Redesigning a minibinder against cytidylate kinase

The target is a cytidylate kinase from Bacillota, possibly one domain of it: MMKFNIIHVTGASGSGTTTLAKFICCKYGYTHLDTDDFFWEAIDPPFTVNREITTRQDLMLEAIERAGKCVISGSLTGWGDIFIPRFNLVIYLYTATELRLKRLRNRELQRFGGRILPGGDMHKEHEEFIKWAAAYDTGGVEMRSAELHREWLKQILCPIIELNGNLSCDENLKRIEHNFYLG

The starting design is a helical minibinder of 66 residues: MLSEFEVYRIVKRYYDRLKDPDATDEEFKELFRILRRAGASLDSALYAMSGFFPERYKEFYESLLQ

Here is the predicted structure of the unmutated complex.
């Protein structure tokens, strides 16, 4: 029986990767590892000194070994490819462009109200933001685009499951469970 | 925690300065720190900077990794 001890969740910004990662950890007793916690020296003020790359790699490897079962969320690009052979499952979380933009608009409306609507003082800038946010799906590998993520996925040696970010964590977990035994 | 729109607005404020060909990696790192300390997630900050500065993003990110 294939064991899925080390899972990486990746996807577009705002797609819910960390939320899904935490949901899996809560349900199955996996340790959540956020790559951000390894990138920076733990000093005050925060984000002042990034860790040297081999130190990040060593700390992350130690955390994976200590956890036994973990779900990793966050970016490994440029420093974490050494972990690819250890992954047992990669989850790519993606939301179709139109639906992703609709969710952004709805969340922004709740936050900013009439200021982002026609006649509001933020309307023009918010419409420019929405156009800019669409670039994830059309941008090249020079930015953090869908293409960059899909090119990275070509290096993956373990099973990959693509999930829809519009679905709830519970629905997405059921889709994972249909294909893979967790636990 | 900053919304993606709020992150966008912060990065846009620095666009004319950082679009300058003589902008240094340290100036890009400072914008990144401003975003992170303001509450942007790592992914949100990197996405925004990569979207505004695609020609410089790789060089900046490699310098951040050092």
């Amino acid at each position: 029986m294939m064991k899925f001890n080390i899972i990486h969740v990746t996807g577009a910004s705002g797609s819910g990767t960390t939320t899904l990662a935490k949901f899996i950890c809560c349900k199955y007793g996996y340790t959540h590892l956020d790559t951000d916690d390894f990138f920076w020296e733990a000093i005050d003020p925060p984000f002042t000194v990034n860790r040297e790359i081999t130190t990040r790699q060593d700390l992350m490897l130690e955390a994976i070994e200590r956890a036994g079962k973990c779900v990793i969320s966050g970016s490994l690009t440029g420093w974490g490819d050494i972990f690819i052979p250890r992954f047992n499952l990669v989850i790519y979380l993606y939301t179709a462009t139109e639906l992703r933009l609709k969710r952004l608009r709805n969340r922004e409306l709740q936050r900013f109200g009439g200021r982002i609507l026609p006649g509001g003082d933020m309307h023009k800038e918010h419409e420019e933001f929405i156009k800019w946010a669409a670039a994830y799906d059309t941008g090249g590998v020079e930015m953090r685009s869908a293409e960059l993520h899909r090119e990275w996925l070509k290096q993956i040696l373990c099973p990959i499951i693509e999930l829809n970010g519009n679905l709830s964590c519970d629905e997405n977990l059921k889709r994972i469970e249909h294909n893979f035994y967790l636990g | 925690m900053l919304s993606e729109f709020e992150v966008y607005r912060i990065v846009k404020r620095y666009y004319d300065r950082l679009k300058d060909p003589d902008a240094t990696d340290e100036e890009f790192k400072e914008l990144f720190r401003i975003l992170r300390r303001a509450g942007a997630s790592l992914d949100s900050a990197l996405y925004a900077m990569s979207g505004f500065f695609p020609e410089r993003y790789k060089e900046f990110y490699e310098s951040l990794l050092q």

The binder's first helix lies against a helical face of the target that includes Glu108, Arg111, Phe112, Glu125 and Phe129. Its third helix meets the target's Trp132 and Tyr136 and the loop carrying Met143 and Arg144. Its second and fourth helices reach the region around the target's Phe39, Trp40 and Thr77.

Nothing was tested in the laboratory, so all structures and binding outcomes here are computed. Each design is made by editing the binder of the baseline, the best design so far, and is compared with that baseline.

With F52Y+Y57A, the modelled interface deteriorates. The binder's Phe52 had packed on the target's Trp132, and its Tyr57, in the fourth helix, on the target's Arg144. Neither replacement holds a steady contact, and the third helix also loses contacts with Arg144. Removing a ring from beside that arginine may loosen the whole patch, although the hydroxyl added at 52 could be responsible too.

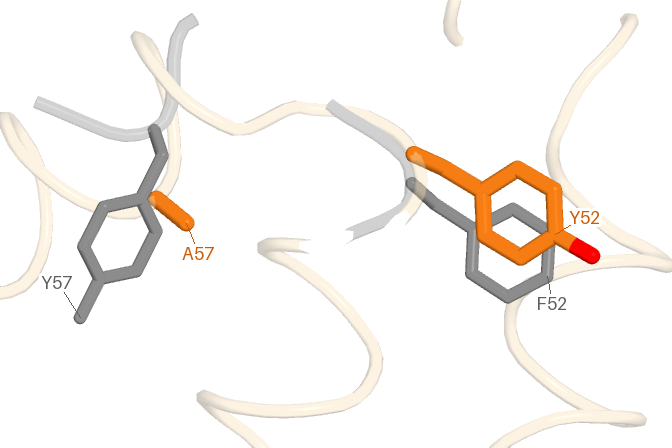
Y57A and F52Y, with the old binder laid onto the new pose and no target residue near enough to draw; close-ups show old side chains in gray, new ones in orange and target residues in blue. Dashes in these pictures mark polar contacts in a single prediction; the description keeps to bonds found in a majority of the models.

R37I+L46W+Y61V leaves predicted affinity essentially unchanged. In the second helix, Ile37 packs on the target's Thr48 but cannot make the arginine's hydrogen bonds to Thr48 and the Pro46 backbone. The binder's Trp46 gives up the leucine's packing on the target's Arg144, and Val61 loses the tyrosine's hold on Thr77. Even the salt bridge from the binder's Asp43 to Arg144 disappears. The contacts do not explain why these losses cost so little. The starting design remains the baseline.

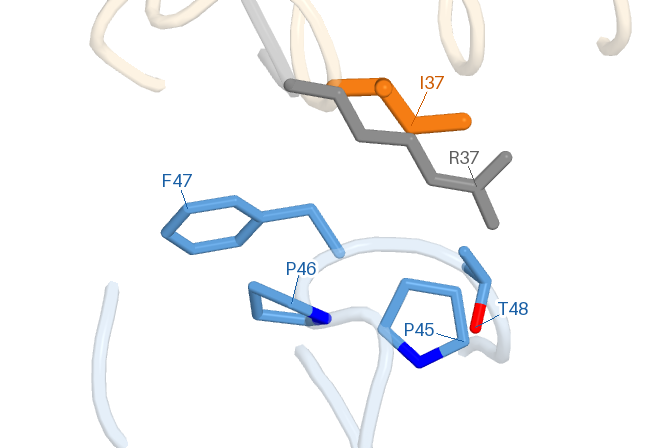
R37I beside the target's Pro45, Pro46, Phe47 and Thr48.

R37L+Y57L+Y61L is expected to reduce affinity, and the binder has no reliably predicted position. Leucine cannot form the hydrogen bonds that the binder's Arg37 and Tyr61 made, nor offer the flat face that Tyr57 laid on the target's Arg144. Since aliphatic residues at 37 and 61 were just tolerated, suspicion falls on position 57.

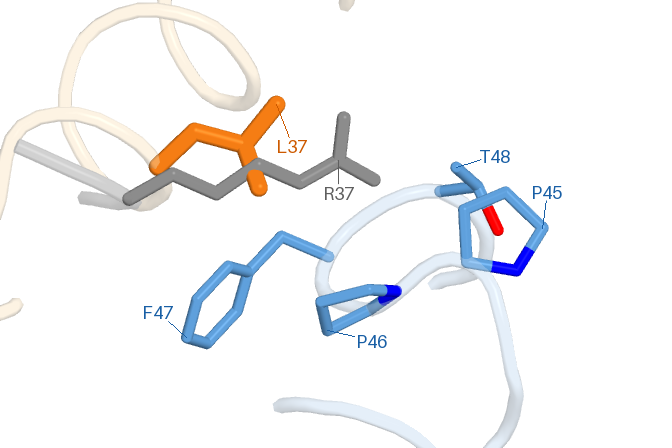
R37L with target residues Pro45, Pro46, Phe47 and Thr48.

The modelled interface deteriorates with D43S+Y47F, again leaving the binder's placement uncertain. Both edits lie in the third helix. Serine lacks the charge that paired Asp43 with the target's Arg144. Phenylalanine keeps the ring of Tyr47 but drops the hydroxyl, which could hydrogen-bond to the target backbone at Ala133 and Tyr136. This design alone cannot separate the two effects.

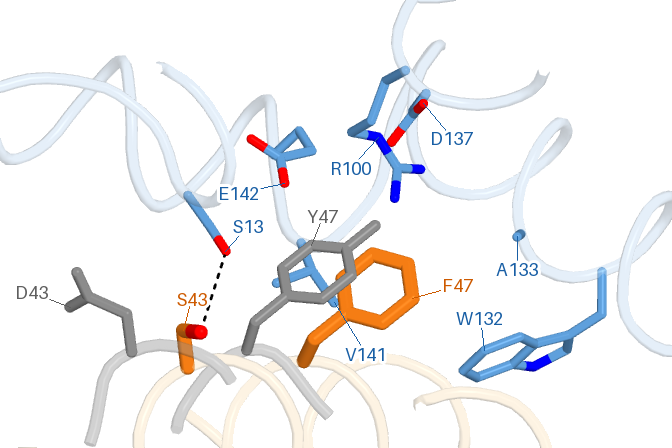
Y47F and D43S among target residues including Ser13, Trp132, Ala133 and Val141.

E4L+G51N is expected to enhance affinity. The binder's Glu4 hydrogen-bonded to the target's Ser13 but held its charge beside the nonpolar Leu104 and Phe129. Leucine packs on both of these and on Trp132, a plausibly better match. In the third helix, Gly51 hardly reached the target, whereas Asn51 packs on Trp132 and Met143 and hydrogen-bonds to the Trp132 backbone. Either edit may supply the gain, and both pass into the new baseline.

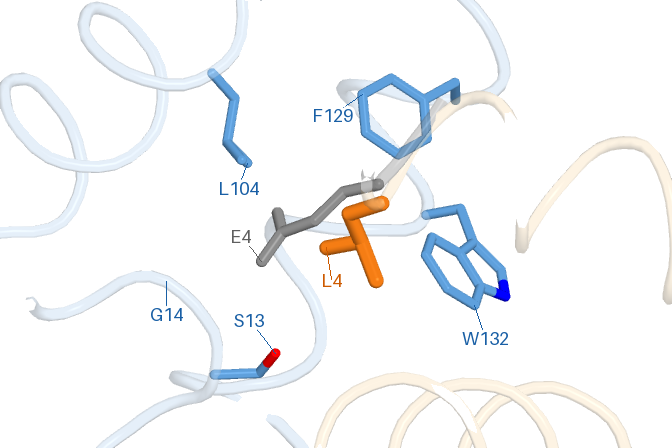
E4L near the target's Ser13, Leu104, Phe129 and Trp132.

Predicted affinity falls with F5H+F32Y+R37Y. The binder's Phe5 sat among the target's Glu108, Phe112, Met122, Glu125, His126 and Phe129. The smaller, polar histidine hydrogen-bonds to the glutamates but loses Phe112, Met122 and His126. In the second helix, Tyr32 keeps its packing on the target's Trp40 and adds a hydrogen bond, while Tyr37 only grazes the loop that the arginine held. The new hydrogen bonds probably fail to repay the lost packing.

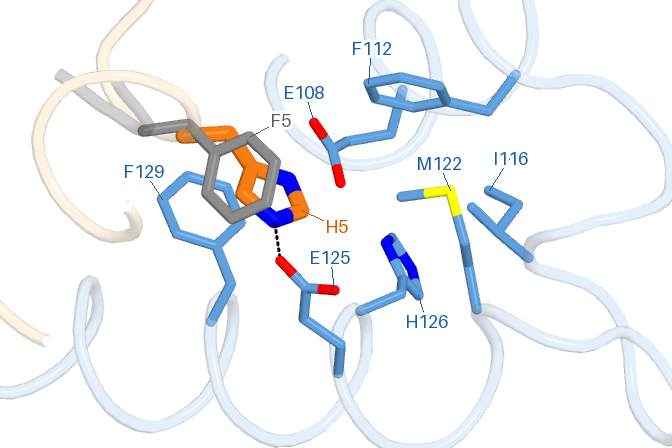
F5H surrounded by target residues including Glu108, Phe112, Met122, Glu125 and Phe129.

With K12R+R33W+F52A, affinity is expected to drop. The binder's Lys12 formed a salt bridge with the target's Glu128, which arginine does not maintain despite its like charge. Trp33, like the arginine before it, only brushes the target's Phe47 and Thr48, and Ala52 is too short to cover Trp132. The added bulk at 33 thus appears to buy nothing to offset the losses.

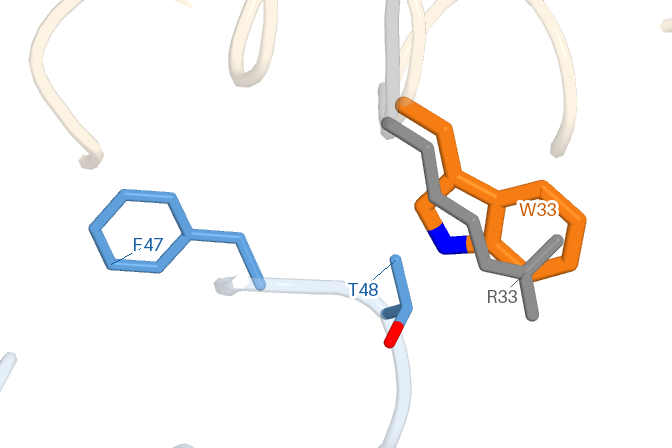
R33W next to the target's Phe47 and Thr48.

F5N+E6K makes the modelled interface deteriorate sharply, with no dependable pose. Asparagine replaces the well-enclosed ring of the binder's Phe5 with a small polar group. Lysine puts a positive charge where Glu6 formed a salt bridge with the target's Arg111. An underfilled pocket and charge repulsion are both likely contributors.

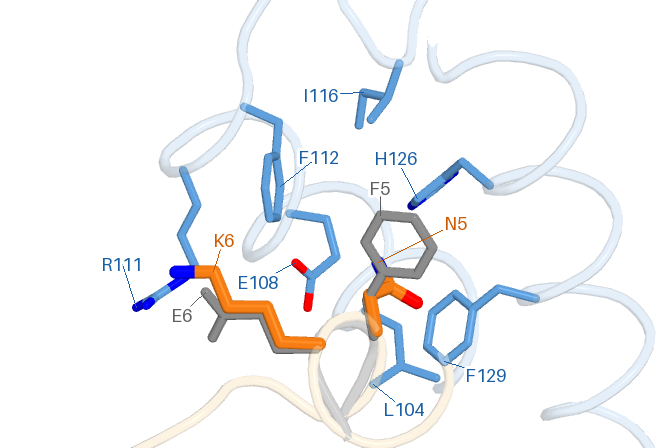
F5N and E6K laid onto the earlier design's pose, near the target's Glu108, Arg111, Phe112 and Phe129.

A large loss of affinity is predicted for D43F+L46E, and the binder's position is again unresolved. Its Asp43 and Leu46 both met the target's Arg144, the first through charge and the second through packing. The edits exchange these characters, putting a bulky ring at 43 and an acid at 46. The arrangement of polar and nonpolar groups seems to matter, since the net charge is the same.

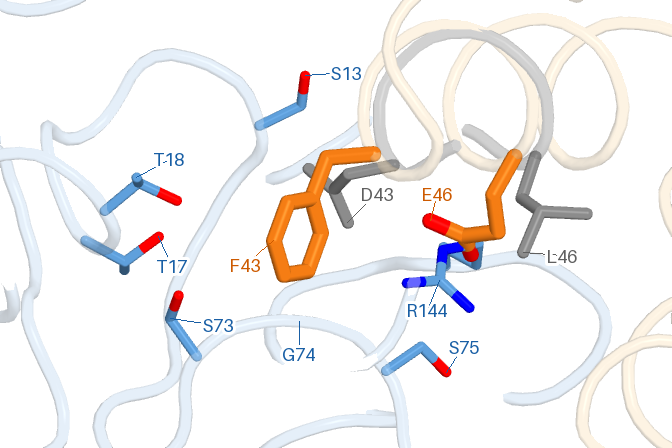
D43F and L46E laid onto the earlier design's pose, near the target's Ser13, Gly74, Ser75 and Arg144.

Y47G+N51I is expected to reduce affinity. The binder's Tyr47 packed among the target's Trp132, Tyr136, Met143 and Arg144, and glycine leaves that space empty while also being a poor helix former. Ile51 packs on Trp132 and Tyr136 but lacks the asparagine's hydrogen bond. The missing ring is the more obvious cost, though it is not isolated.

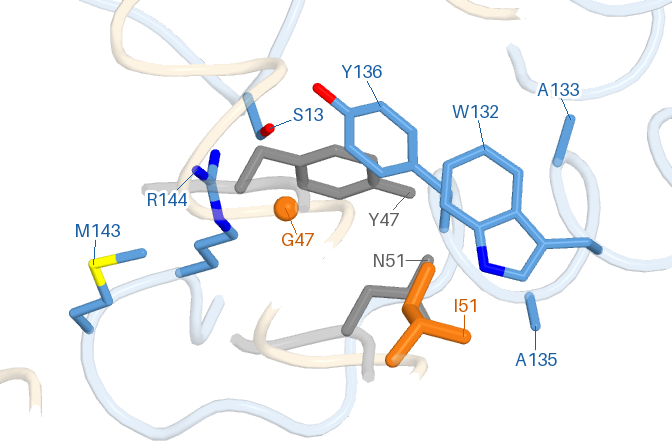
Y47G and N51I with target residues including Trp132, Tyr136, Met143 and Arg144.

The modelled interface deteriorates with F5Y+Y57F, which adds one hydroxyl and removes another. The binder's Tyr5 keeps most of the phenylalanine's packing and hydrogen-bonds to the target's Glu125, but its neighbours Glu6 and Arg9 lose their packing on Phe112 and Met122. Phe57 retains neither the tyrosine's hydrogen bond to the target's Arg144 nor its packing there. A ring alone may therefore be insufficient at 57.

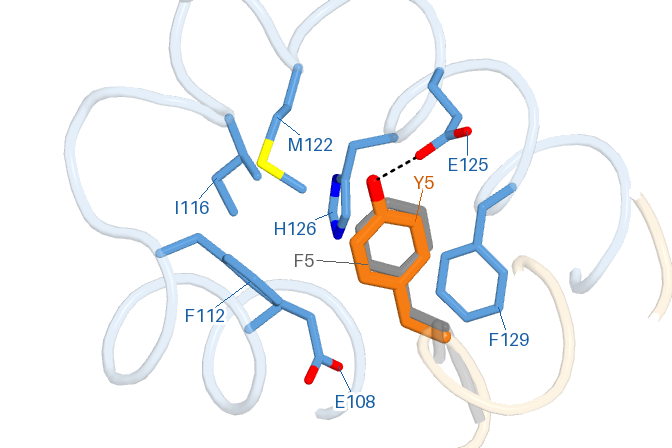
F5Y among target residues including Phe112, Met122, Glu125, His126 and Phe129.

P54E+L64M is expected to reduce affinity greatly and yields no trustworthy pose. Both edits are in the fourth helix. The binder's Pro54 packed on the target's Glu142, so a glutamate here may be repelled. Its Leu64 packed on the target's Phe39, where methionine stays nonpolar but is more flexible. The meeting of like charges is the readier explanation.

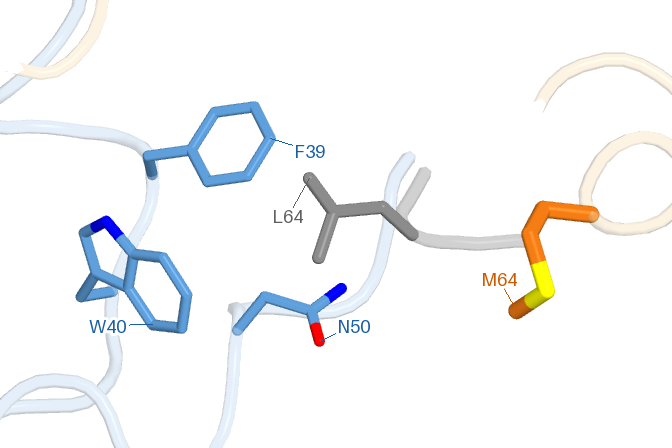
L64M laid onto the earlier design's pose, beside the target's Phe39, Trp40 and Asn50.

With S3R+S50W, the modelled interface deteriorates severely and the binder cannot be placed with confidence. Near its amino terminus, Ser3 hydrogen-bonded to the target's Glu108 and packed on Arg111, which could repel an incoming arginine. The binder's Ser50 fitted against the target's Met143 and hydrogen-bonded to the Arg144 backbone. Tryptophan may be too large for so close an approach.

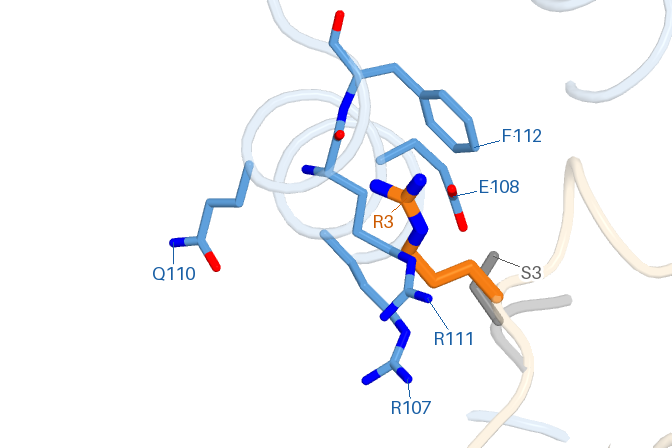
S3R laid onto the earlier design's pose, near the target's Arg107, Glu108 and Arg111.

The modelled interface improves with R36T+S44D+Y61E. The binder's Arg36 gives up a salt bridge with the target's Asp36, and the threonine packs on Trp40 instead. In the third helix, Asp44 hydrogen-bonds to the target's Ser13, which the serine had scarcely reached. Glu61 loses the tyrosine's hydrogen bond to the Thr77 backbone, but the binder's Leu65 now packs on that threonine. The new contacts may outweigh the old, though no single edit can be credited. This design becomes the baseline.

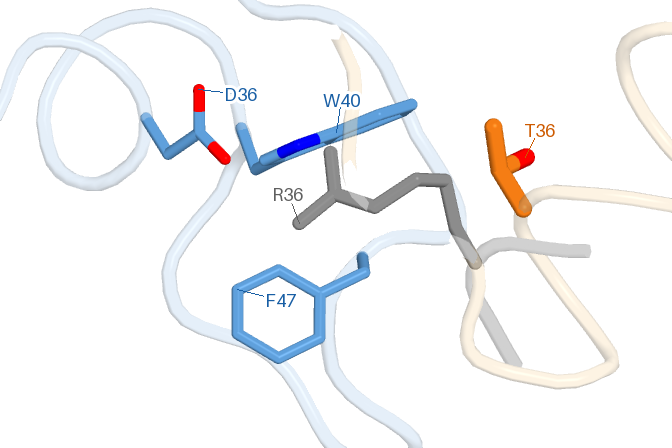
R36T with the target's Asp36, Trp40 and Phe47.

Y8F+D44M is predicted to weaken binding greatly, leaving no settled pose. The binder's Tyr8 packed on the target's Phe129 and Trp132, which phenylalanine could in principle still do. Methionine puts a long nonpolar chain where Asp44 hydrogen-bonded to the target's Ser13. That is the larger chemical change and the likelier cause, although the hydroxyl at 8 may also matter.

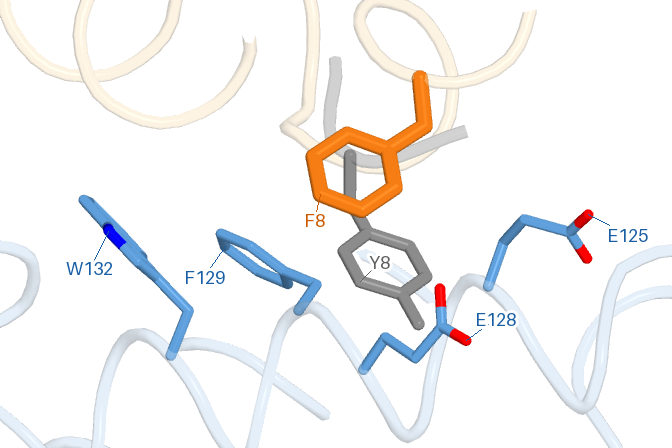
Y8F near the target's Glu125, Glu128, Phe129 and Trp132.

E6F+Y47F is expected to enhance affinity. The binder's Phe6 trades the glutamate's salt bridge for packing on the target's Arg111 and Phe112, and an aromatic face suits both a guanidinium group and another ring. The binder's Phe47 loses the tyrosine's hydrogen bonds, but still packs on Trp132, Tyr136 and Arg144 and regains Met143. The hydroxyl thus appears dispensable, which points to D43S in the earlier pairing, although the baseline has since changed. Both edits are kept.

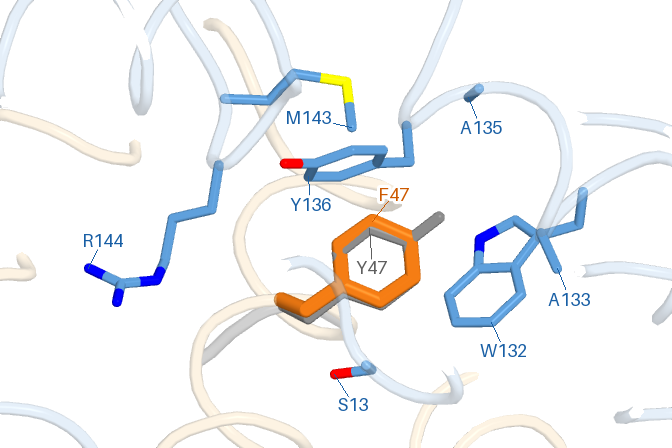
Y47F among target residues including Trp132, Ala133, Tyr136, Met143 and Arg144.

This last design is the best overall. It carries E4L+E6F+R36T+S44D+Y47F+N51 in place of Gly51, together with Y61E, and its confidently modelled interface is far better than that of the start.

Its sequence is: MLSLFFVYRIVKRYYDRLKDPDATDEEFKELFRILTRAGASLDDALFAMSNFFPERYKEFEESLLQ

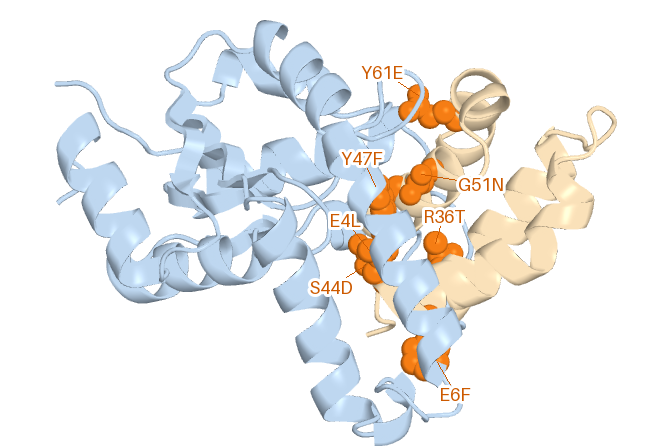
The final complex, with the target in pale blue, the binder in pale orange and side chains that differ from the start as orange spheres.

For this target, the predictions favor nonpolar packing along the binder's first helix, with Leu4, Phe5, Phe6 and Tyr8 covering the target's Leu104, Phe112, Phe129 and Trp132, and Lys12 paired with Glu128. Around the target's Trp132 and its Met143 and Arg144 loop, they favor a ring at binder position 47, with Asn51, Phe52, Tyr57 and a small Ser50. Short polar residues suit 43 and 44, where the best design has aspartates facing the target's Arg144 and Ser13. Binder positions 37 and 61 appear more forgiving.

Because edits always came in groups, what to avoid is also inferred. The predictions disfavor polar substitutes for the binder's Phe5, replacing Phe52 or Tyr57, removing the ring at 47, and bulky nonpolar residues at 43, 44 or 50. They also disfavor like charges facing each other, whether a base at 3 or 6 beside the target's Arg111 or an acid at 54 beside its Glu142.